# A nanobody against a Fibrobacter GIY-YIG domain-containing protein

The target, a GIY-YIG domain-containing protein from Fibrobacter (possibly one domain of it): MNNNYYVYILTNKYKTVFYTGVTNDLYRRTLEHKMKVNDGFSEKYNADCLVYYELFFNITDAIKREERLKRWKRKWKMELIEKFNPQWKDLFEEIGDACSVAGMTV

The starting nanobody: QVQLVESGGGLVQPRGSLRLSCAASGFISSLLIMSWYRQAPGKEREMVSTIMLAIGSPNYSDSVKGRFTISRDNAKNTVYLHMNSLKPEDTAVYYCNAGPFSRFPWGQGTQVTVSS

Predicted starting complex, target first:
């Protein structure tokens, strides 16, 4: 059985903070970030909006990509995100809806 | 609204090759991922290959790695799956869609049958 791995980017409302991570459960990991908002910092600095993700079948490739993206300049991350999410939507709701629909038909 | 149509399936002998096409009826450059799935009788639909549209980076499941190649033709708004060294275990209906969280309706798919 193959596992799916996701390299993802979170940002705050003002696009001043970018967090890059890797997970095998994008919905749960994003929810965990959202639950930690205001845990000692203002909302301005907490990154809880899912604005980008990439899928991998191999954890090693995902980790390599994560490490590269973490070192990218903010400008390069913004250009990547804008190409695929030009409205900077929080993709979390779309992931939740898709997971619910996929589980309903058994 | 984007519609995705699969084609290129057929009957092929073991170790044969086929090229599947996923043609888009609309603008697809805003999508993050385009993926190929397959579903064999009595089994769940599984993702076998994906391509990140921003960077053109392909990924493959272990079951097809080294035998299948995913690519995109920007001029035709089409994603291809080049299947080589086909095995009877590759027999399935093949579908394309916009990654694991897609809300696009599934198409009819294209049947690939590898004789045993």
């Amino acid at each position: 059985m193959n596992n799916n791995y996701y390299v993802y980017i979170l940002t705050n409302k003002y696009k001043t903070v970018f967090y890059t991570g890797v997970t095998n459960d994008l919905y749960r990991r994003t929810l965990e970030h959202k639950m930690k908002v205001n845990d000692g910092f203002s909302e301005k600095y907490n990154a809880d909006c899912l604005v980008y993700y990439e899928l991998f079948f191999n954890i090693t490739d995902a980790i390599k990509r994560e490490e590269r993206l973490k070192r990218w300049k903010r400008k390069w991350k913004m250009e990547l995100i804008e190409k695929f999410n030009p409205q900077w939507k929080d993709l979390f709701e779309e992931i939740g809806d898709a997971c619910s629909v996929a589980g309903m038909t058994v | 609204q984007v519609q995705l149509v699969e084609s290129g399936g057929g009957l092929v002998q073991p170790r044969g090759s086929l090229r599947l096409s996923c043609a888009a009826s609309g603008f697809i450059s805003s999508l993050l991922i385009m993926s190929w799935y397959r579903q064999a009788p009595g089994k769940e639909r599984e993702m076998v290959s994906t391509i990140m549209l921003a960077i053109g980076s392909p990924n493959y499941s272990d079951s097809v790695k080294g035998r299948f190649t995913i690519s995109r033709d920007n001029a035709k708004n089409t994603v291809y799956l080049h299947m080589n060294s086909l095995k009877p275990e590759d027999t399935a209906v093949y579908y394309c869609n916009a990654g694991p969280f897609s809300r696009f309706p599934w198409g009819q798919g294209t049947q690939v049958t590898v004789s045993s």

The site centred on the target's strand residues Y52 to F56 and the adjoining loop residue F57, which met mainly the binder's CDR2 and framework. CDR2 also touched target F84 in a helix, while CDR3 covered a hydrophobic patch including target Y6, L26, I95 and A98.

All structures and binding outcomes here were computed predictions, and none was measured experimentally. Each variant was compared with its parent, the best design up to that point. Numbering is sequential along each chain and follows no antibody scheme.

## R to K at position 103

Replacing R with K at position 103, in CDR3, left predicted binding about the same. The arginine had only grazed target D97, whereas the lysine formed a salt bridge with it. An ion pair must repay the cost of shedding water, which may explain the lack of gain. The starting design remained the parent.

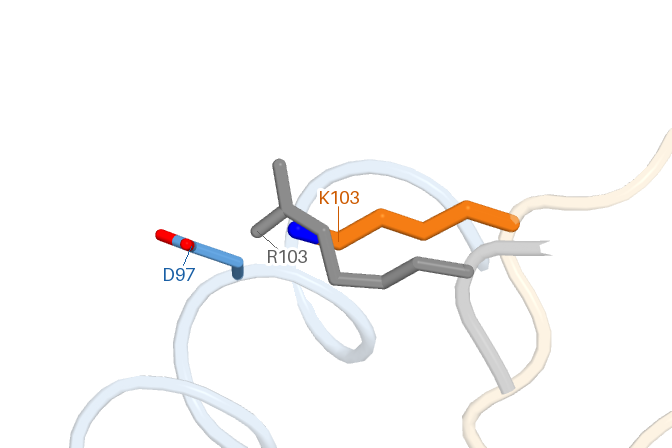
R to K at position 103, with the old side chain in gray, the new one in orange and target D97 in blue. Only one of the repeated predictions is pictured each time, with dashes for its possible hydrogen bonds; some don't hold up in repeat predictions, and the text doesn't count them.

## P to F at position 100

The variant with P to F at position 100 came out far behind in the prediction. This CDR3 proline had rested against target Y6 and L55, and the variant could not be placed reliably. A bulky, rigid ring may have been hard to fit there.

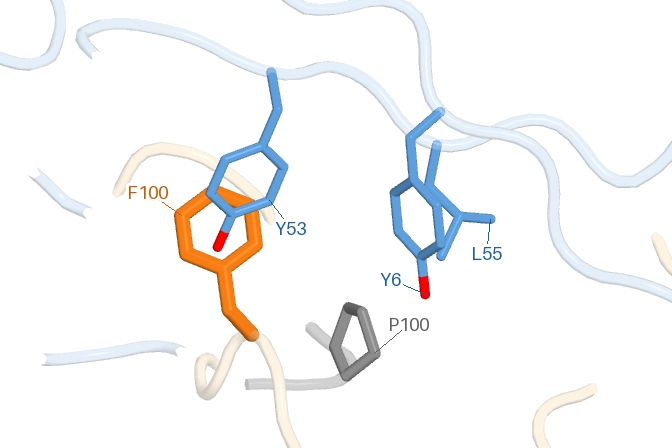
P to F at position 100, overlaid on the parent's pose beside target Y6, Y53 and L55.

## N to L at position 59

N to L at position 59, in CDR2, was predicted to impair binding severely. The asparagine had hydrogen-bonded to the backbone of target L55 and lain against F56 and F57. A leucine side chain cannot make that bond, but without a dependable pose, its chemistry and shape could not be separated as causes.

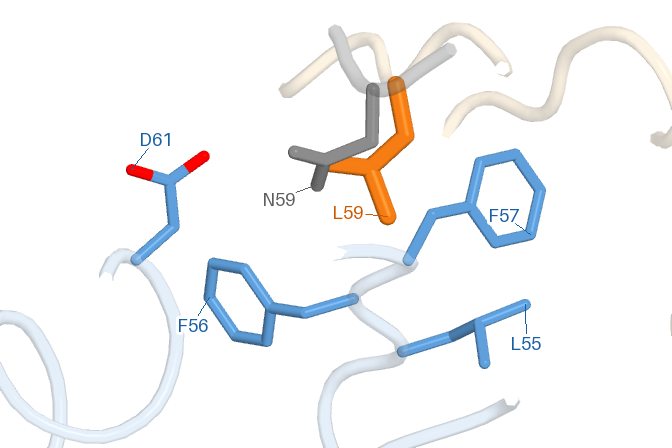
N to L at position 59, with target L55, F56, F57 and D61.

## L to Q at position 53

The calculation disfavored L to Q at position 53. Neither side chain held a steady target contact, suggesting an indirect effect through CDR2. Binder A54 and S61 lost their contacts with target F84 and F57, respectively, while binder T50 gained target L55 and binder I55 gained target L80.

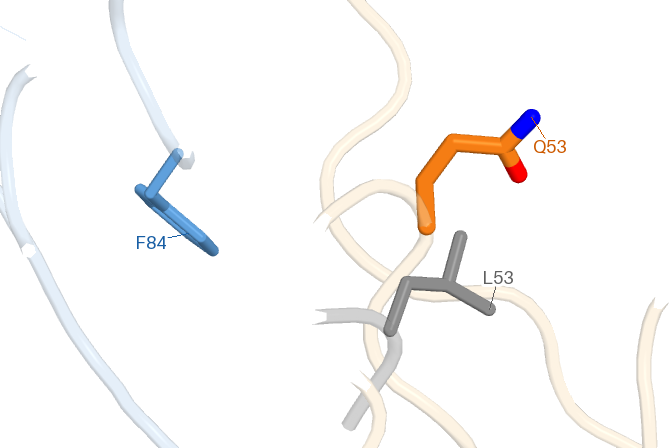
L to Q at position 53, with target F84.

## L to Y at position 32

For L to Y at position 32, in CDR1, the predicted effect was negative. The leucine had made no lasting contact, and the variant's placement was uncertain, so the contacts offered no explanation. The starting design was still the parent.

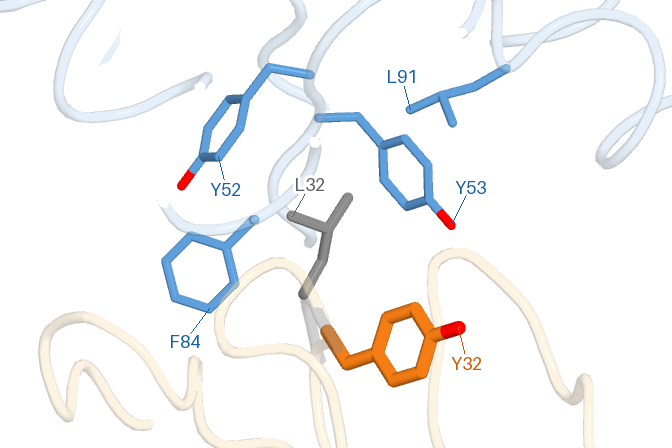
L to Y at position 32, overlaid on the parent's pose near target Y52, Y53, F84 and L91.

## S to R at position 57

S to R at position 57, in CDR2, was predicted to improve binding. The serine had not engaged the target, but the longer arginine lay against target E54 and formed a salt bridge with it. That pairing apparently outweighed the nearby positive charges of target R65 and R68. Binder R103 also gained a hydrogen bond to the backbone of target E94. This variant became the parent.

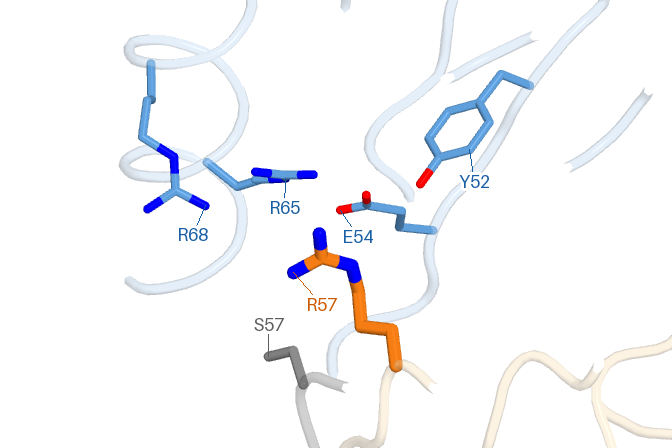
S to R at position 57, with target Y52, E54, R65 and R68.

## M to D at position 52

M to D at position 52, also in CDR2, was strongly disfavored by the calculation. The methionine had touched target Y52, E54 and F84, of which aspartate kept only F84. Binder L31 lost target F84 and N85, and binder A54 also lost F84. A short carboxylate probably suited neither the aromatic surroundings nor the negative charge of target E54.

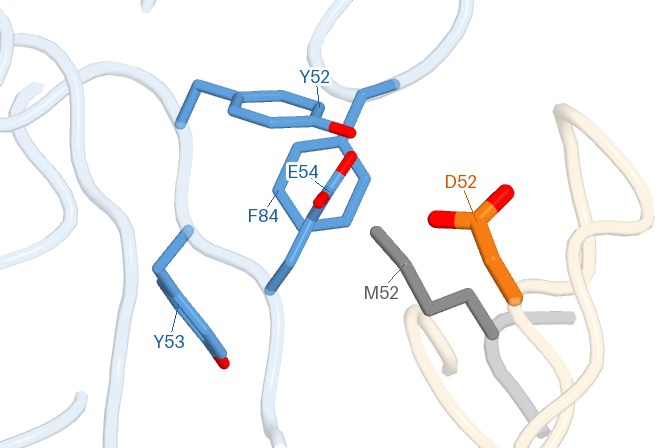
M to D at position 52, with target Y52, Y53, E54 and F84.

## L to R at position 32

With L to R at position 32, the variant came out ahead in the prediction. Where leucine had found no steady partner, arginine lay against target F84, hydrogen-bonded to its backbone and formed a salt bridge with target E94. A long aliphatic stem with a charged tip seemed to suit this mixed surface. Binder L31 lost target F84 and N85, and binder R57 its packing against target E54. The new parent carried both R32 and R57.

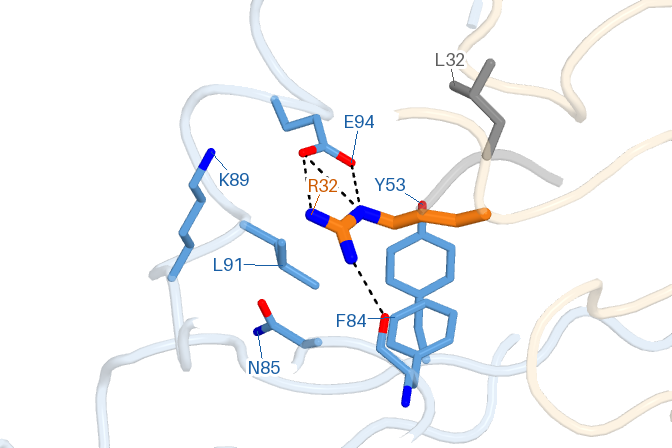
L to R at position 32, with target Y53, F84, N85, K89, L91 and E94.

## F to W at position 101

F to W at position 101, in CDR3, made little difference to predicted binding and was not kept. Tryptophan preserved the phenylalanine's contacts with target Y6, L26, Y53 and I95 but lost A98, so the larger ring found no additional partner. Elsewhere, binder R32 came near the like charge of target K89.

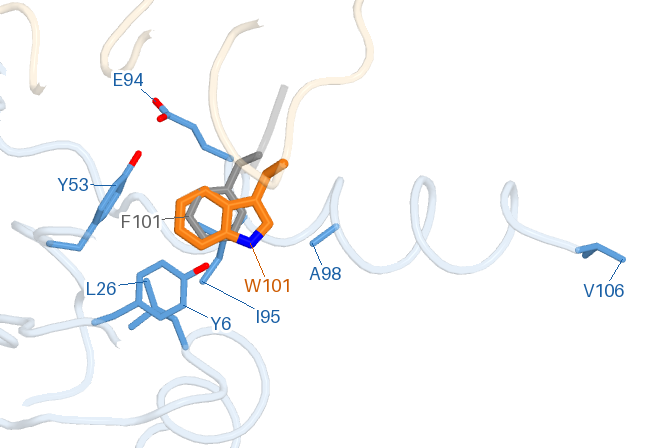
F to W at position 101, with target residues including Y6, L26, Y53, I95 and A98.

## F to N at position 101

The variant with F to N at position 101 came out about level in the prediction. Asparagine gave up the ring's hydrophobic contacts and hydrogen-bonded to the backbone of target I95. Binder P100 exchanged target L55 for Y53, and binder F104 reached target E94. These gains may have compensated, or the ring may have contributed less than its contacts suggested. The parent kept F101.

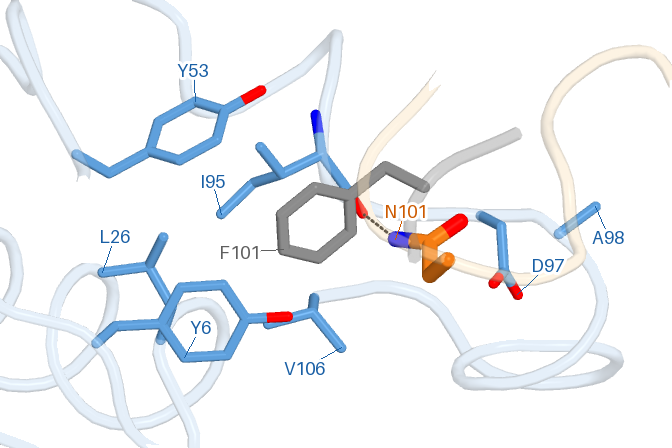
F to N at position 101, with target residues including Y6, L26, Y53, I95 and A98.

## R to Y at position 32

R to Y at position 32 had a large negative predicted effect. Tyrosine merely brushed target E94, losing the salt bridge as well as the packing and hydrogen bond at target F84. The pose shifted, bringing binder L31 against target F84, N85 and L91 and taking binder N59 off target F56. The new contacts evidently did not replace those of the arginine.

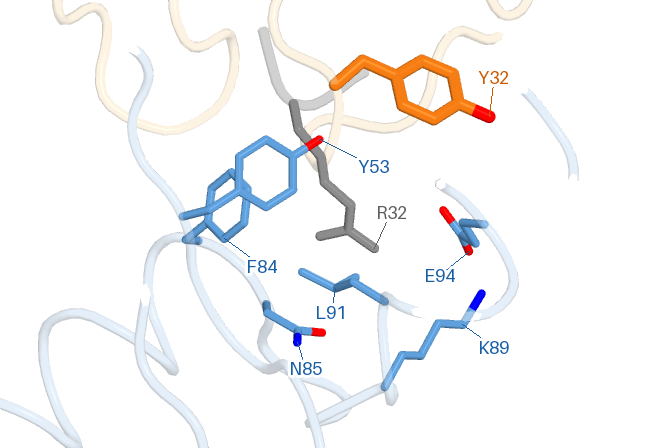
R to Y at position 32, with target Y53, F84, N85, K89, L91 and E94.

## S to T at position 102

S to T at position 102 was essentially neutral in the calculation. Neither residue at this CDR3 position engaged the target consistently, so the added methyl group had no evident partner. The serine stayed.

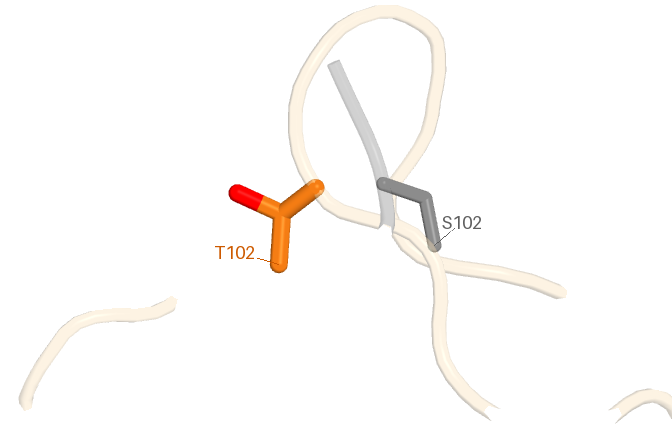
S to T at position 102, with no target residue near enough to be drawn.

## N to I at position 59

N to I at position 59 left predicted binding roughly unchanged and was not adopted. Isoleucine lost the hydrogen bond to the backbone of target L55 but packed against that residue, as well as F56 and F57. The bond therefore appeared dispensable here. Leucine's much poorer result might have reflected its different branching or its earlier parent, which lacked R32 and R57.

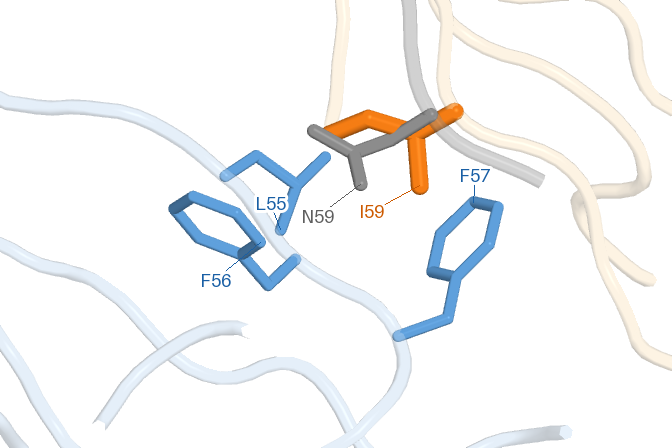
N to I at position 59, with target L55, F56 and F57.

## P to K at position 100

The calculation neither favored nor disfavored P to K at position 100. Lysine traded the proline's contacts with target Y6 and L55 for a hydrogen bond to target N4, and binder R57 regained its packing against target E54. Proline thus seemed replaceable, and a flexible chain may have fitted where phenylalanine had not, although the parents differed. P100 was retained.

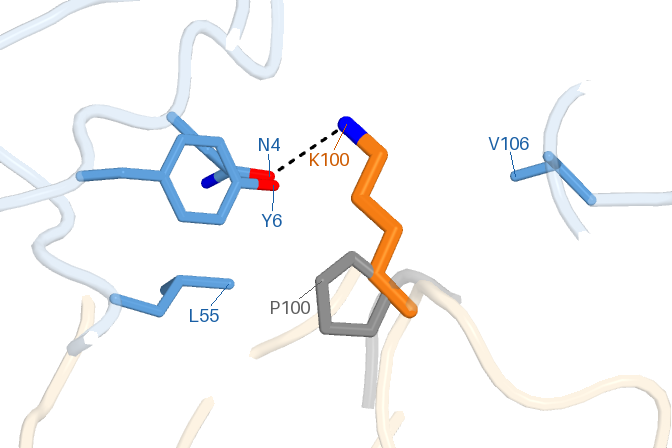
P to K at position 100, with target N4, Y6, L55 and V106.

## R to I at position 32

R to I at position 32 was predicted to impair binding greatly. Isoleucine still touched target F84 but could form neither the hydrogen bond to its backbone nor the salt bridge with target E94. Together with the leucine and tyrosine results, this suggested that arginine's charged, hydrogen-bonding tip mattered more than hydrophobic bulk.

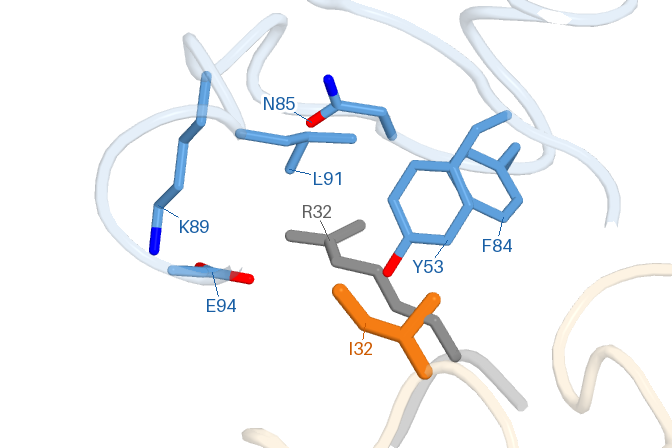
R to I at position 32, with target Y53, F84, N85, K89, L91 and E94.

## M to L at position 52 and L to M at position 53

Made together, M to L at position 52 and L to M at position 53 were favored by the calculation. Binder L52 kept the methionine's contact with target E54 but not with F84, and position 53 remained without a steady partner. The gains lay elsewhere: binder I55 reached target Y52 and F84, and binder R32 reached target Y53. CDR2 may have settled into a better fit, though neither replacement could be credited alone. Both passed into the new parent.

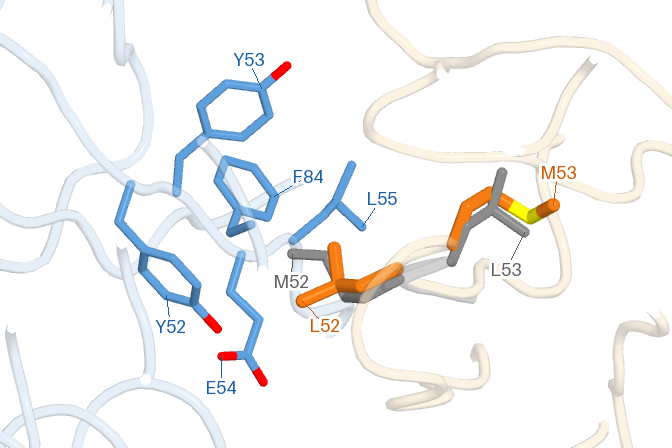
M to L at position 52 and L to M at position 53, with target Y52, Y53, E54, L55 and F84.

## P to A at position 58

P to A at position 58, in CDR2, had no clear predicted effect. Neither residue held a target contact, but neighbouring binder N59 gained a hydrogen bond to target E54. Binder N59 and S61 lost target F57, and binder M47 lost target L55. These changes may have cancelled out, and the proline stayed.

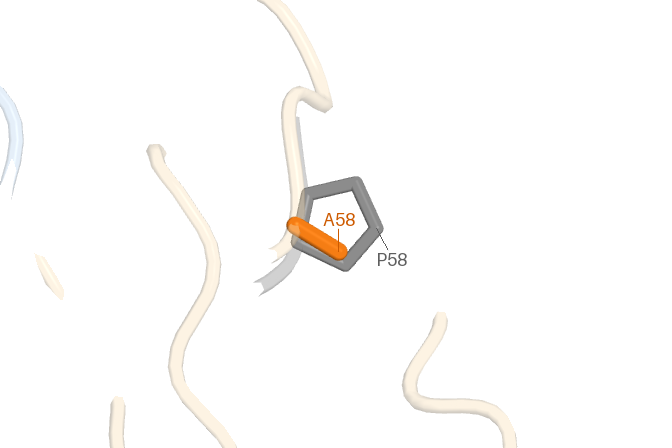
P to A at position 58, with no target residue close enough to appear.

## L to M at position 31

With L to M at position 31, in CDR1, the variant roughly matched its parent in the prediction. Neither side chain made a persistent target contact, and binder R32 lost its packing against target Y53 at no evident cost. The parent was unchanged.

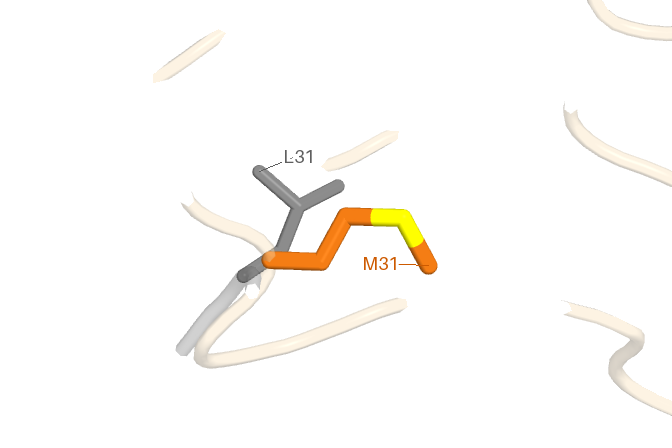
L to M at position 31, with no target residue within drawing range.

## T to A at position 50 and A to V at position 54

The variant combining T to A at position 50 with A to V at position 54, both in CDR2, came out behind in the prediction. Binder A50 still met target F57, and binder V54 pressed against target K83 and F84, which alanine had only skimmed. Binder R32 gained packing against target L91 and E94, and binder I33 against target L55. However, binder I55 lost target Y52 and F84, and binder M47 lost target L55. The valine may have displaced its neighbour I55, but the replacements were not tested separately. Neither was kept.

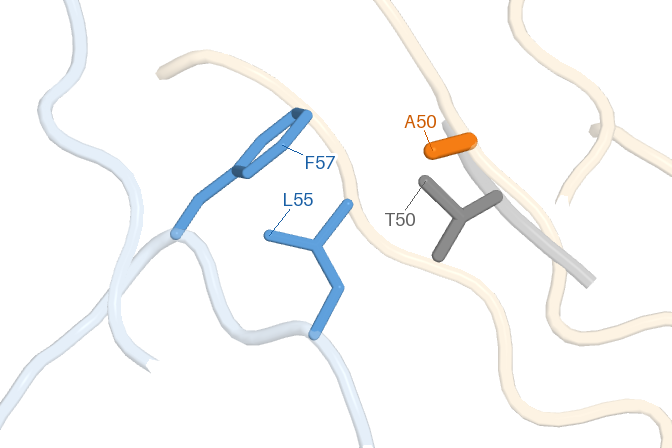
T to A at position 50, with target L55 and F57.

## The final design

The best design overall came out far ahead of the start in the prediction. It carried L to R at position 32, M to L at position 52, L to M at position 53 and S to R at position 57.

Its sequence: QVQLVESGGGLVQPRGSLRLSCAASGFISSLRIMSWYRQAPGKEREMVSTILMAIGRPNYSDSVKGRFTISRDNAKNTVYLHMNSLKPEDTAVYYCNAGPFSRFPWGQGTQVTVSS

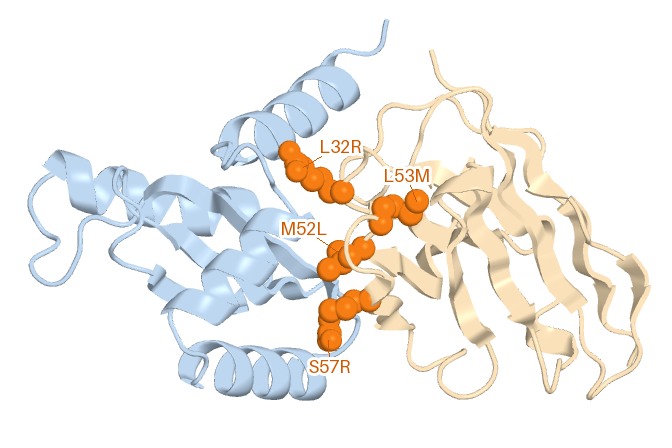
The final complex, with the target in pale blue, the binder in pale orange and the side chains that differ from the start as orange spheres.

## What the target wanted from a binder

The predictions favored a largely hydrophobic interface supported by long, positive side chains that reached the target's glutamates. Binder R32 was the clearest case, pairing with target E94 while hydrogen-bonding to the backbone of F84. Binder R57 paired with target E54.

In the confidently modelled final interface, binder M47, T50, N59 and S61 surrounded target F57, and binder I55 lay against target Y52, L80, K83 and F84. Binder I33 met target Y53, binder D62 hydrogen-bonded to target N58, and binder K65 paired with target D61, though these last positions were never varied. The calculation preferred nonpolar side chains at binder positions 52 and 53, with leucine followed by methionine the best pair tried. It tolerated asparagine or isoleucine at 59, proline or lysine at 100, and an aromatic ring or asparagine at 101.

The predictions argued against giving up arginine at 32 for leucine, isoleucine or tyrosine, and against aspartate at 52, glutamine at 53, and alanine at 50 combined with valine at 54. Leucine at 59 and phenylalanine at 100 were also strongly disfavored, at least in the starting design.